The target is a glycosyl transferase from Micrococcales, or possibly one domain of it. Its binding site combines an exposed strand, the loops around it and neighbouring helices rich in arginine.

Target sequence: MFRRVRQGLGDRQPEVLVIVPCYNYGRYLESCVVSLLSQKGVSVRVHILDDASTDGSDEAAQAMADRDPRVQVTLHPSNRGHIATYNEGLVAADSDYVVLLSADDMLAPGALARATDLMGAFPSVGLVYGHPQAFESEPAPETGRLRNWSIWQGDRWIAAQCRRGLSIISSPEAVVRTSVQHRVGYYNPELPHSGDLEMWLRIADVSGVGRINGVDQAYRRVHPASMMSTNYGTLQADLEHRVRAYESFFAGTALGTTRSEQLRRVVIRRMAAEALEWSAASCQAGNVPVDEIDKAVSFALEIYPEAASSPAYMDYQYRSGSAGTPDLAMAVGAWRGSIQRDFGPRLRWRQWRRYGI

The design is a 79-residue minibinder with this starting sequence: MTLYERVLQALKNNGIEVVPDPGDDDPDDPEDIKVFREVVKNALAMFEGELEDSSGSSAEALQADIDVLKEYLEETESL

This is the structural model for those sequences.
């Protein structure tokens, strides 16, 4: 349906550069690169940047470049860190579209053709994403199909991202128009975490955002250690980094003053609610040190003092016993807060992932 | 225009264009209706939040789009 048939058979295909930063992921590198070289309907080039790996990744990368002229390898003599490595590849991009793909991830079949078909049809779109399937050993077979595209005006996408707080894009599913990437810049070295979120917001500030709905675009590998990253303490650190990412975006945004102030308040309120929701759940579970919970609550009230009147805060007070003997109004507020914590955001974000609203 | 198509237009009026692939979605299939109702609920919550910051003809236009989303939810409630 979305193919470029007017240019005839054998006409120039869109060119995509895939930048593959690699650090001690040599065991996954071949699966990653094969998923890229097998993409149909696009002209793919792969640039592997090995950041001084010690696991044989350098030899594996060089062997792939020897076998396929579409593969280029850069070997760092010493570790430069992930942001410097990402930016090295992005700054040099000269293709129509660019992808940054971790060496442990893969693209789904047809992902690049679907993304470039959308961006070809909508020149105002600078960023396309879709569903990333999480997997541990092997991706599950595709059971869906392309259903539709969602095309967002950039400011509407920014607003939706602010209401979510947590990034909707996991990275491997993102395809960027190279001219837009160069226009907005790259990863901010002052943001060691959540730098991708801040970059997506900068792209949406100057372009539309597209979503491929109904089918997987990427396969995101989940490691056993990373499955614990959503626990106590880890969430607090993630929230602090996300707040800094949003603050960095708003400092340079092209949104008008009134709109910027509105969205800054929306996202800060969301961040505070998320910290309080975590705190209430941690009190209920009883397996988190009280001082860690107290830090999260202090963080929430520091960034958004009005959170002290929220259902999320009532839920925390009820679970912690910090307000003494609860009355009916507090019990109802705490119940409402627990429903919001357990069901509301999860259901909305599940639907968002599938259809891109 | 069908009610489904009016909902798609209401989304487009608010900066969200949905470009369907022919034959992918069946707006009359009960399972597709269940899924689309959740999309409409999410959009409704988003548009009602935006309405609080709107005035004049912008608020009137947004209210009309909100009314379309509400009509869809009412007409499909007995799924």
């Amino acid at each position: 349906m979305f193919r470029r048939v007017r240019q005839g058979l054998g006409d120039r295909q869109p060119e995509v550069l895939v930048i593959v930063p690699c650090y001690n992921y040599g065991r996954y590198l071949e699966s990653c690169v094969v998923s890229l070289l097998s993409q149909k309907g696009v002209s793919v080039r792969v640039h592997i940047l090995d950041d001084a790996s010690t696991d044989g990744s350098d030899e594996a990368a060089q062997a792939m470049a020897d076998r396929d002229p579409r593969v280029q390898v850069t070997l760092h003599p010493s570790n430069r860190g992930h942001i410097a490595t990402y930016n090295e590849g992005l700054v040099a991009a000269d293709s129509d579209y660019v992808v940054l793909l971790s060496a442990d991830d893969m693209l789904a079949p047809g992902a690049l053709a679907r993304a470039t078909d959308l961006m070809g049809a909508f020149p105002s779109v600078g960023l396309v994403y879709g569903h990333p399937q999480a997997f541990e050993s092997e991706p599950a077979p595709e059971t869906g199909r392309l259903r539709n595209w969602s095309i967002w005006q950039g400011d509407r996408w920014i607003a939706a991202q602010c209401r979510r707080g947590l990034s909707i894009i996991s990275s491997p599913e993102a395809v960027v128009r190279t001219s837009v990437q160069h226009r907005v810049g790259y990863y901010n070295p002052e943001l060691p975490h959540s730098g991708d979120l801040e970059m997506w917001l900068r792209i949406a500030d100057v372009s539309g955002v597209g979503r491929i709905n109904g089918v997987d675009q990427a396969y995101r590998r989940v490691h056993p250690a990373s499955m614990m990253s959503t626990n106590y303490g880890t969430l607090q650190a993630d929230l602090e980094h996300r707040v800094r990412a949003y603050e960095s975006f708003f400092a340079g945004t092209a949104l008008g003053t009134t709109r910027s102030e509105q969205l800054r308040r929306v996202v800060i309120r969301r961040m505070a609610a998320e910290a309080l929701e975590w705190s209430a759940a941690s009190c209920q579970a009883g397996n988190v040190p009280v001082d860690e919970i107290d830090k999260a609550v202090s963080f929430a009230l520091e960034i958004y003092p009005e959170a002290a009147s929220s259902p999320a805060y009532m839920d925390y007070q009820y679970r912690s016993g910090s307000a003494g003997t609860p009355d009916l109004a507090m019990a109802v507020g705490a119940w409402r807060g627990s429903i919001q914590r357990d069901f509301g955001p999860r259901l909305r974000w599940r639907q968002w992932r599938r259809y891109g609203i | 225009m069908t009610l489904y198509e009016r909902v798609l237009q209401a989304l487009k009026n608010n900066g969200i264009e949905v470009v369907p692939d022919p034959g992918d979605d069946d707006p009359d299939d009960p399972e597709d209706i269940k899924v689309f109702r959740e999309v409409v609920k999410n959009a409704l919550a988003m548009f009602e939040g935006e309405l609080e910051d709107s005035s004049g003809s912008s608020a009137e236009a947004l209210q009309a789009d909100i009314d379309v989303l509400k009509e869809y939810l009412e007409e499909t409630e007995s799924l």

Binder residues 15 to 21, a short strand and its flanks, pair backbone to backbone with target residues 147 to 153. The binder's second helix runs past target Y355 and I357 toward R259 and Q262.

Every structure and binding effect described here comes from computation, not measurement. Each step makes one or more swaps in the reference, the best design so far, and is ranked against it. Swapped residues belong to the binder, and the residues they touch belong to the target.

## Step 1: D53E

D53, on the second helix, rests against Q262 and hydrogen-bonds to it. With glutamate there, the design ranks better and becomes the reference. E53 still touches Q262 and forms a salt bridge with R265, which its extra methylene probably brings within reach.

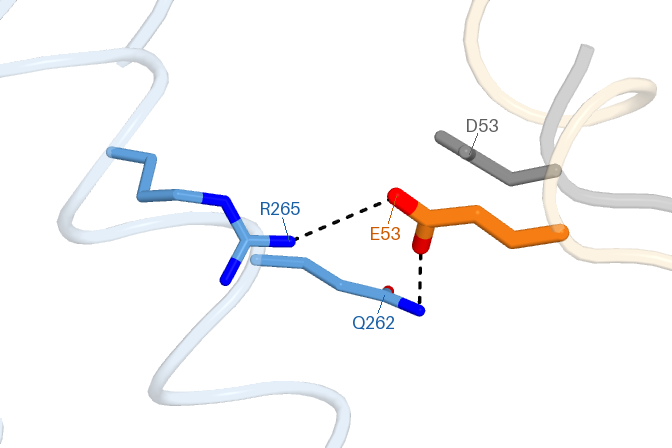
D53E beside target Q262 and R265, with the old side chain gray, the new one orange and target residues blue. Dashes in these pictures mark polar contacts in a single prediction; the text follows the consensus of the predictions, so the two can differ.

## Step 2: I16E

In the binder's strand, I16 nestles against W152, R156 and I357. The swap ranks far worse, and the binder cannot be placed reliably. A charge is probably costly in this largely nonpolar spot.

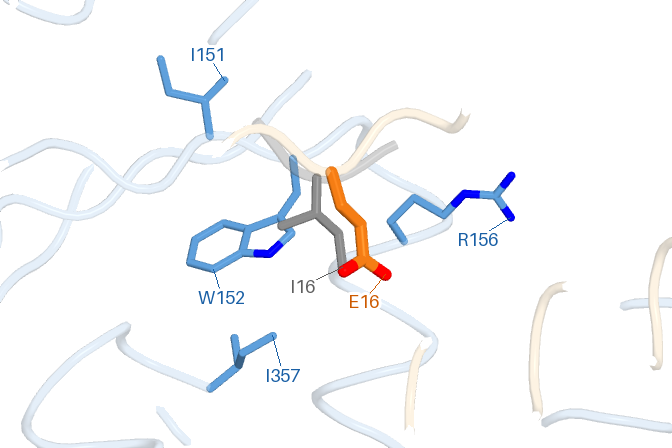
I16E among target W152, R156 and I357.

## Step 3: V19L

V19 pairs its backbone with W149 and contacts F2, F122 and W149. Leucine ranks far worse. Its partners are the same, so the contacts do not explain the drop, though valine's branched shape may suit this strand better.

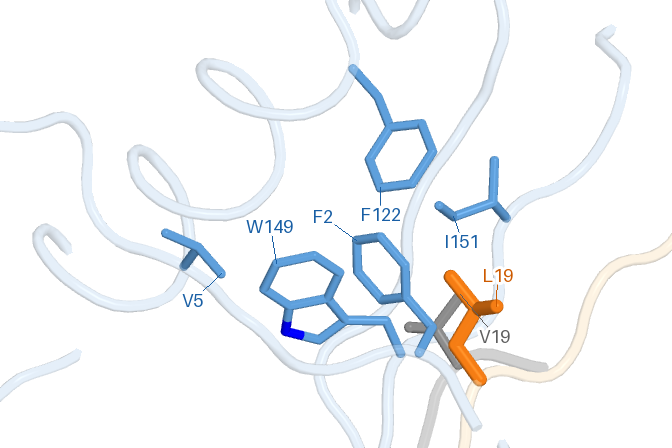
V19L near target F2, F122 and W149.

## Step 4: E17V, D25L, N42T

E17 pairs with the I151 backbone, loop residue D25 forms a salt bridge with R354, and helix residue N42 hydrogen-bonds to R163 and the I357 backbone. This variant ranks far worse, with no dependable binding position. Lost polar contacts may matter, but no single swap can be blamed.

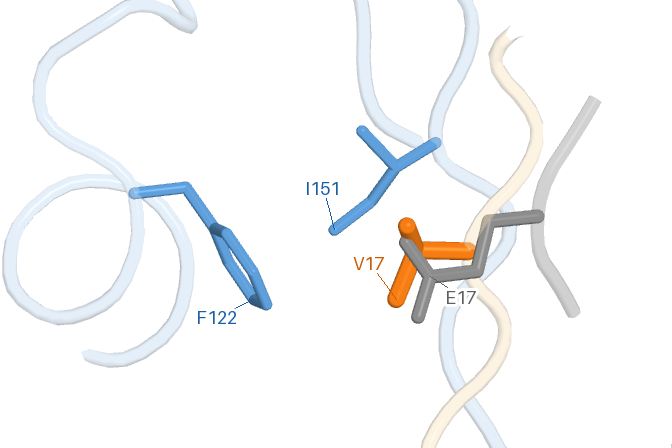
E17V beside target F122 and I151.

## Step 5: V19L, P20F, E38Y

V19 lies against F2, F122 and W149, P20 grazes F2, R147 and N148, and helix residue E38 meets Q351. Together the swaps rank far worse and leave the binder's placement uncertain. V19L is harmful alone and could account for this.

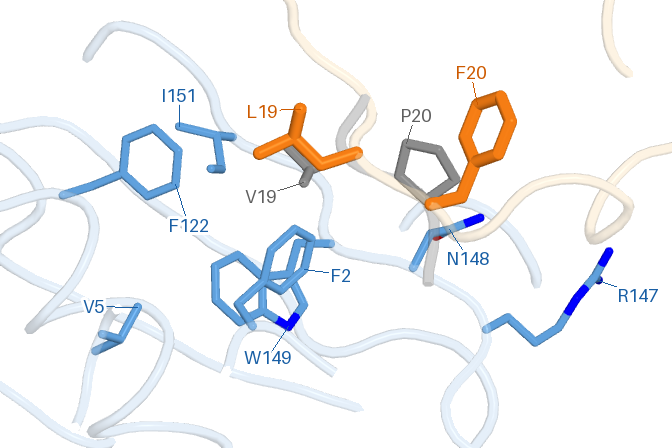
V19L and P20F near target F2, F122, N148 and W149.

## Step 6: G15H, V19Y, D32W

G15 and V19 make backbone hydrogen bonds with Q153 and W149, respectively, while D32 on the second helix pairs with R354. The result ranks far worse. The binder docks differently: H15 now pairs with W149, Y19 pairs with I151, and W32 touches Q153. The larger side chains may not fit the original strand alignment.

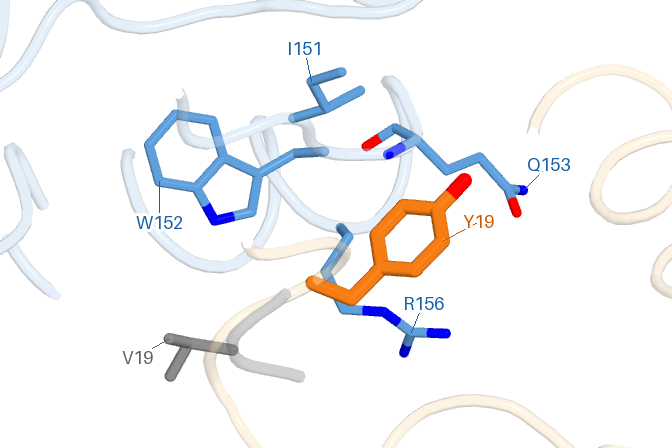
V19Y near target I151, W152 and R156, with the old binder superimposed on the new pose.

## Step 7: D24N, E38I

Loop residue D24 makes salt bridges with R145 and R147, and E38 leans on Q351. This pair ranks better and is carried forward. N24 hydrogen-bonds to R145 through its own backbone and also bonds to the L146 backbone, while I38 contacts both Q351 and Y355. Either the new loop bonding or the added nonpolar contact could be responsible.

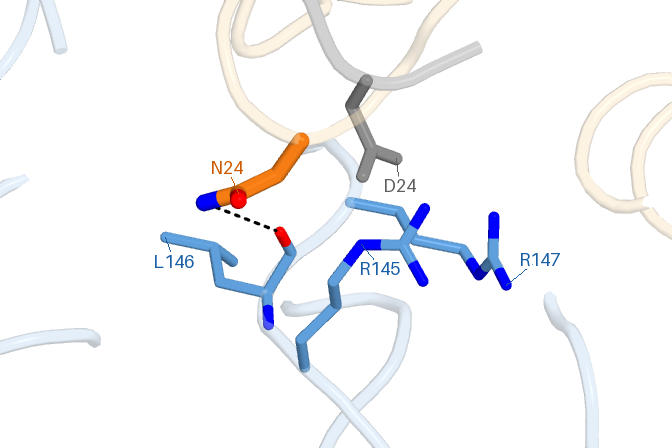
D24N alongside target R145, L146 and R147.

## Step 8: G49Y

G49, in the second helix, only brushes R163. Tyrosine ranks about the same, so the reference keeps glycine. Y49 lies against R163 and hydrogen-bonds to R269, but binder E50 loses its salt bridge with R259, perhaps cancelling the gain.

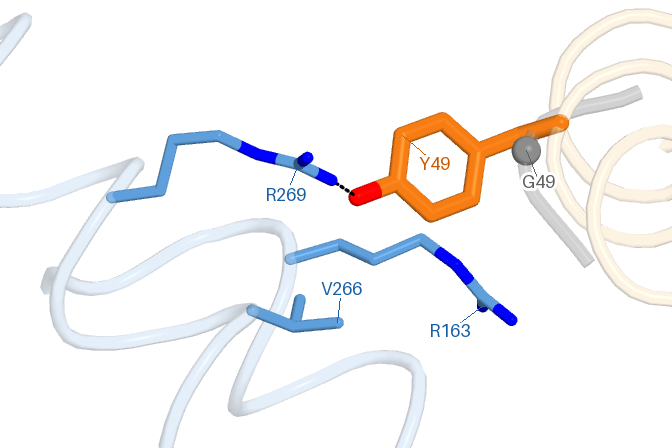
G49Y near target R163, V266 and R269.

## Step 9: G15N, A43L, E50M

G15 pairs with the Q153 backbone. In the helix, A43 skims I357 and E50 forms salt bridges with R163 and R259. The combination ranks far worse. The binder shifts, with N15 adding contact with Q153, L43 meeting W152 and M50 meeting R156. Losing the acid at 50 is a plausible cause, though it is not tested alone.

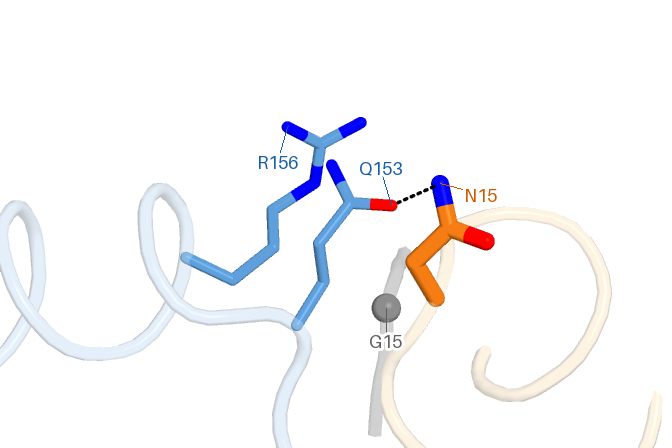
G15N beside target Q153 and R156.

## Step 10: N24E, D32P, E50Q

N24 bonds to R145 and L146, D32 pairs with R145 and R147, and E50 pairs with R163 and R259. Swapping all three gives a design that ranks far worse and has no trustworthy placement. Proline may disturb the helix, and glutamine cannot replace the salt bridges of E50.

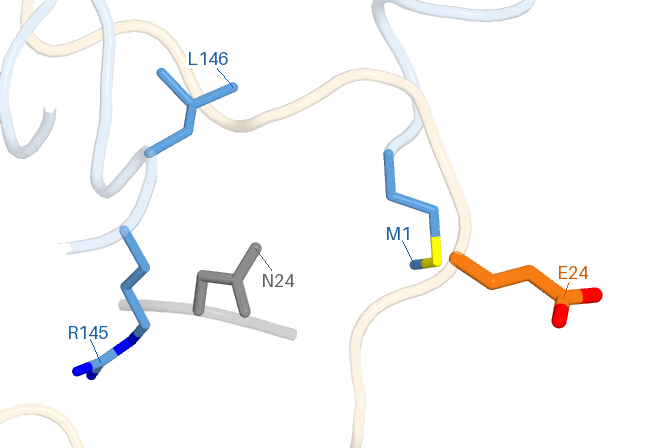
N24E near target R145 and L146, with the variant superimposed on the earlier design's pose.

## Step 11: I16Y, E53D

I16 sits against W152 and I357, and the E53 backbone hydrogen-bonds to Q262. The variant ranks worse, even though Y16 adds a hydrogen bond to S150 and D53 a salt bridge with R163. Undoing step 1 may explain this, as may the bulk of tyrosine.

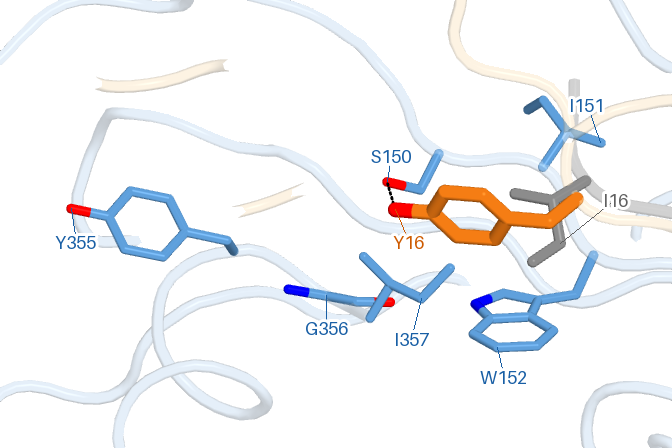
I16Y among target S150, W152 and I357.

## Step 12: E50M, E53Q

These swaps neutralize E50, the partner of R163 and R259, and E53, which bonds to Q262. The design ranks far worse. In a shifted pose, M50 rests on R156 and Q53 hardly reaches T258. This positively charged patch seems to need acidic partners.

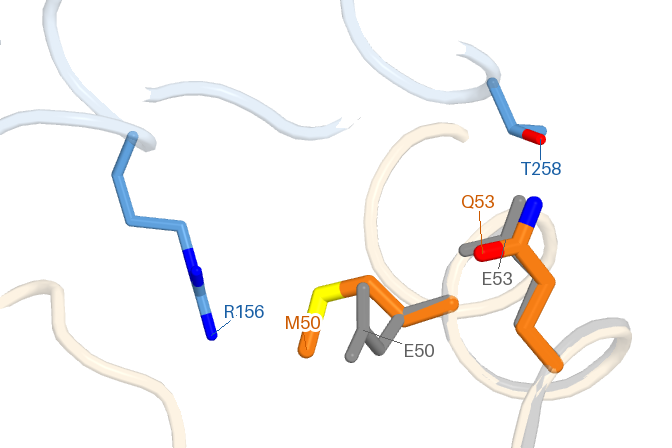
E50M and E53Q near target R156 and T258, with the old binder superimposed on the new pose.

## Step 13: I16L

I16, in contact with W152 and I357, becomes its isomer leucine. The ranking is essentially unchanged, and isoleucine stays. L16 keeps both partners and adds S150, suggesting that nonpolar character and size matter more here than branching.

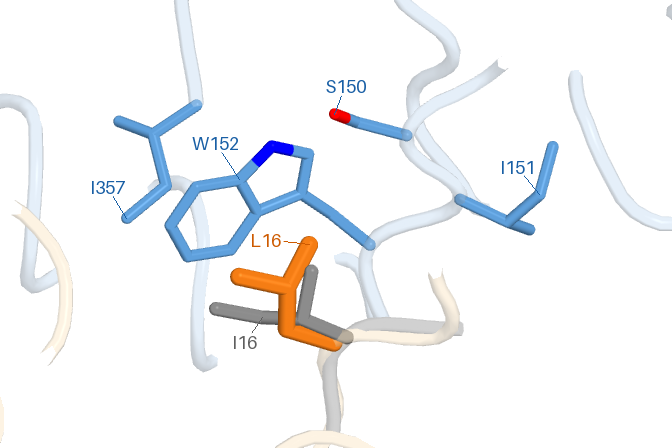
I16L beside target S150, W152 and I357.

## Step 14: E17V

In the reference, E17 engages the target through its backbone bond with I151. Valine ranks far worse. That bond survives, but the binder shifts and its I16 loses contact with I357. The local contacts offer no clear explanation.

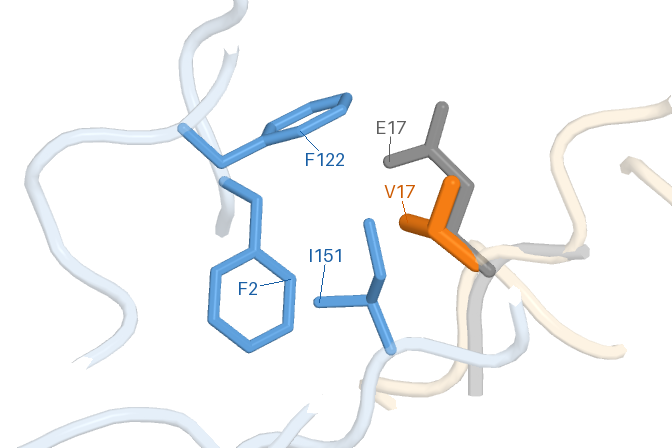
E17V near target F2, F122 and I151.

## Step 15: D21A, D32N, M46D

Just past the strand, D21 pairs with the R147 backbone. In the helix, D32 forms salt bridges with R145 and R147, and M46 touches W152. The design ranks better and takes over as the reference. A21 keeps the backbone bond and settles against L146 and R147, N32 hydrogen-bonds to R147, and D46 contacts A160 while forming salt bridges with R156 and R163. An acid between arginines is a likely benefit, but the credit cannot be divided.

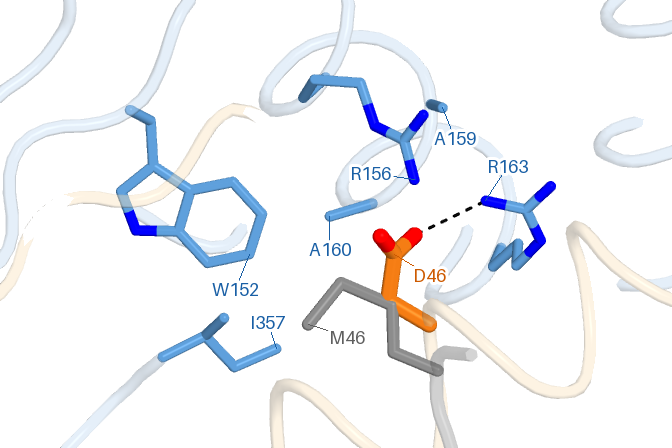
M46D among target W152, R156, A160 and R163.

## Step 16: V18F, P22Y, N32E

Strand residue V18 rests on N148, loop residue P22 has no lasting contact, and N32 bonds to R147. These swaps rank worse and are dropped. F18 reaches S150 and Y355, Y22 makes only glancing contacts, and E32 pairs with R147 and R354. The binder shifts and its N24 loses hydrogen bonds to L146 and R147, which may outweigh the additions.

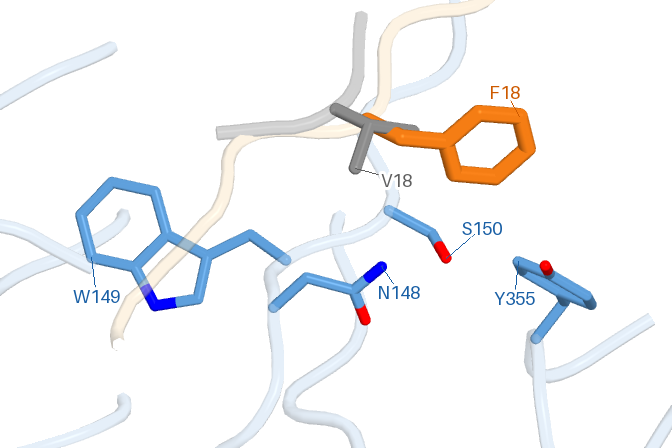
V18F near target N148, S150 and Y355.

## The resulting design

The best design is that of step 15, which ranks far better than the start and has a confidently predicted interface. It carries D21A, D24N, D32N, E38I, M46D and D53E.

Final sequence: MTLYERVLQALKNNGIEVVPAPGNDDPDDPENIKVFRIVVKNALADFEGELEESSGSSAEALQADIDVLKEYLEETESL

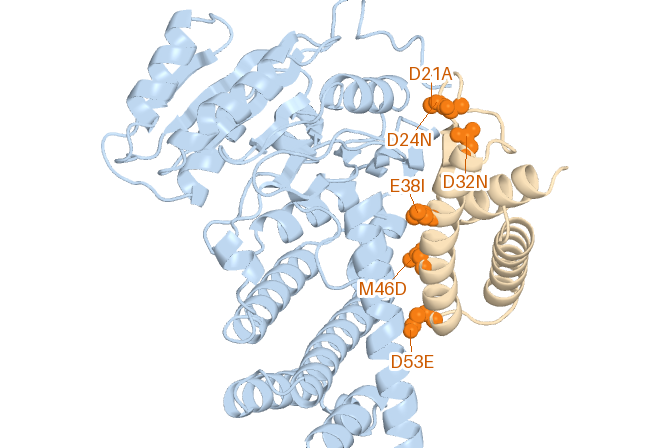
The final complex, with the target pale blue, the binder pale orange and side chains that differ from the start as orange spheres.

The predictions favor a binder that pairs a strand with target residues 147 to 153. Along it, binder position 16 suits isoleucine or leucine against target W152, position 17 prefers glutamate to valine, and position 19 prefers valine against target F122 and W149. Around target L146 and R147, the best design uses small or neutral residues: A21, N24 and N32.

On the binder's second helix, the favored combination places nonpolar I38 against target Y355 and acids at 46, 50 and 53 toward the arginine-rich helices, with glutamate preferred to aspartate at 53.

The predictions argue against an acid at 16, even the modest enlargement to leucine at 19, and neutralizing 50 and 53 together. Aromatic swaps in the strand also call for caution, since every variant carrying one ranks lower, though none is tested alone.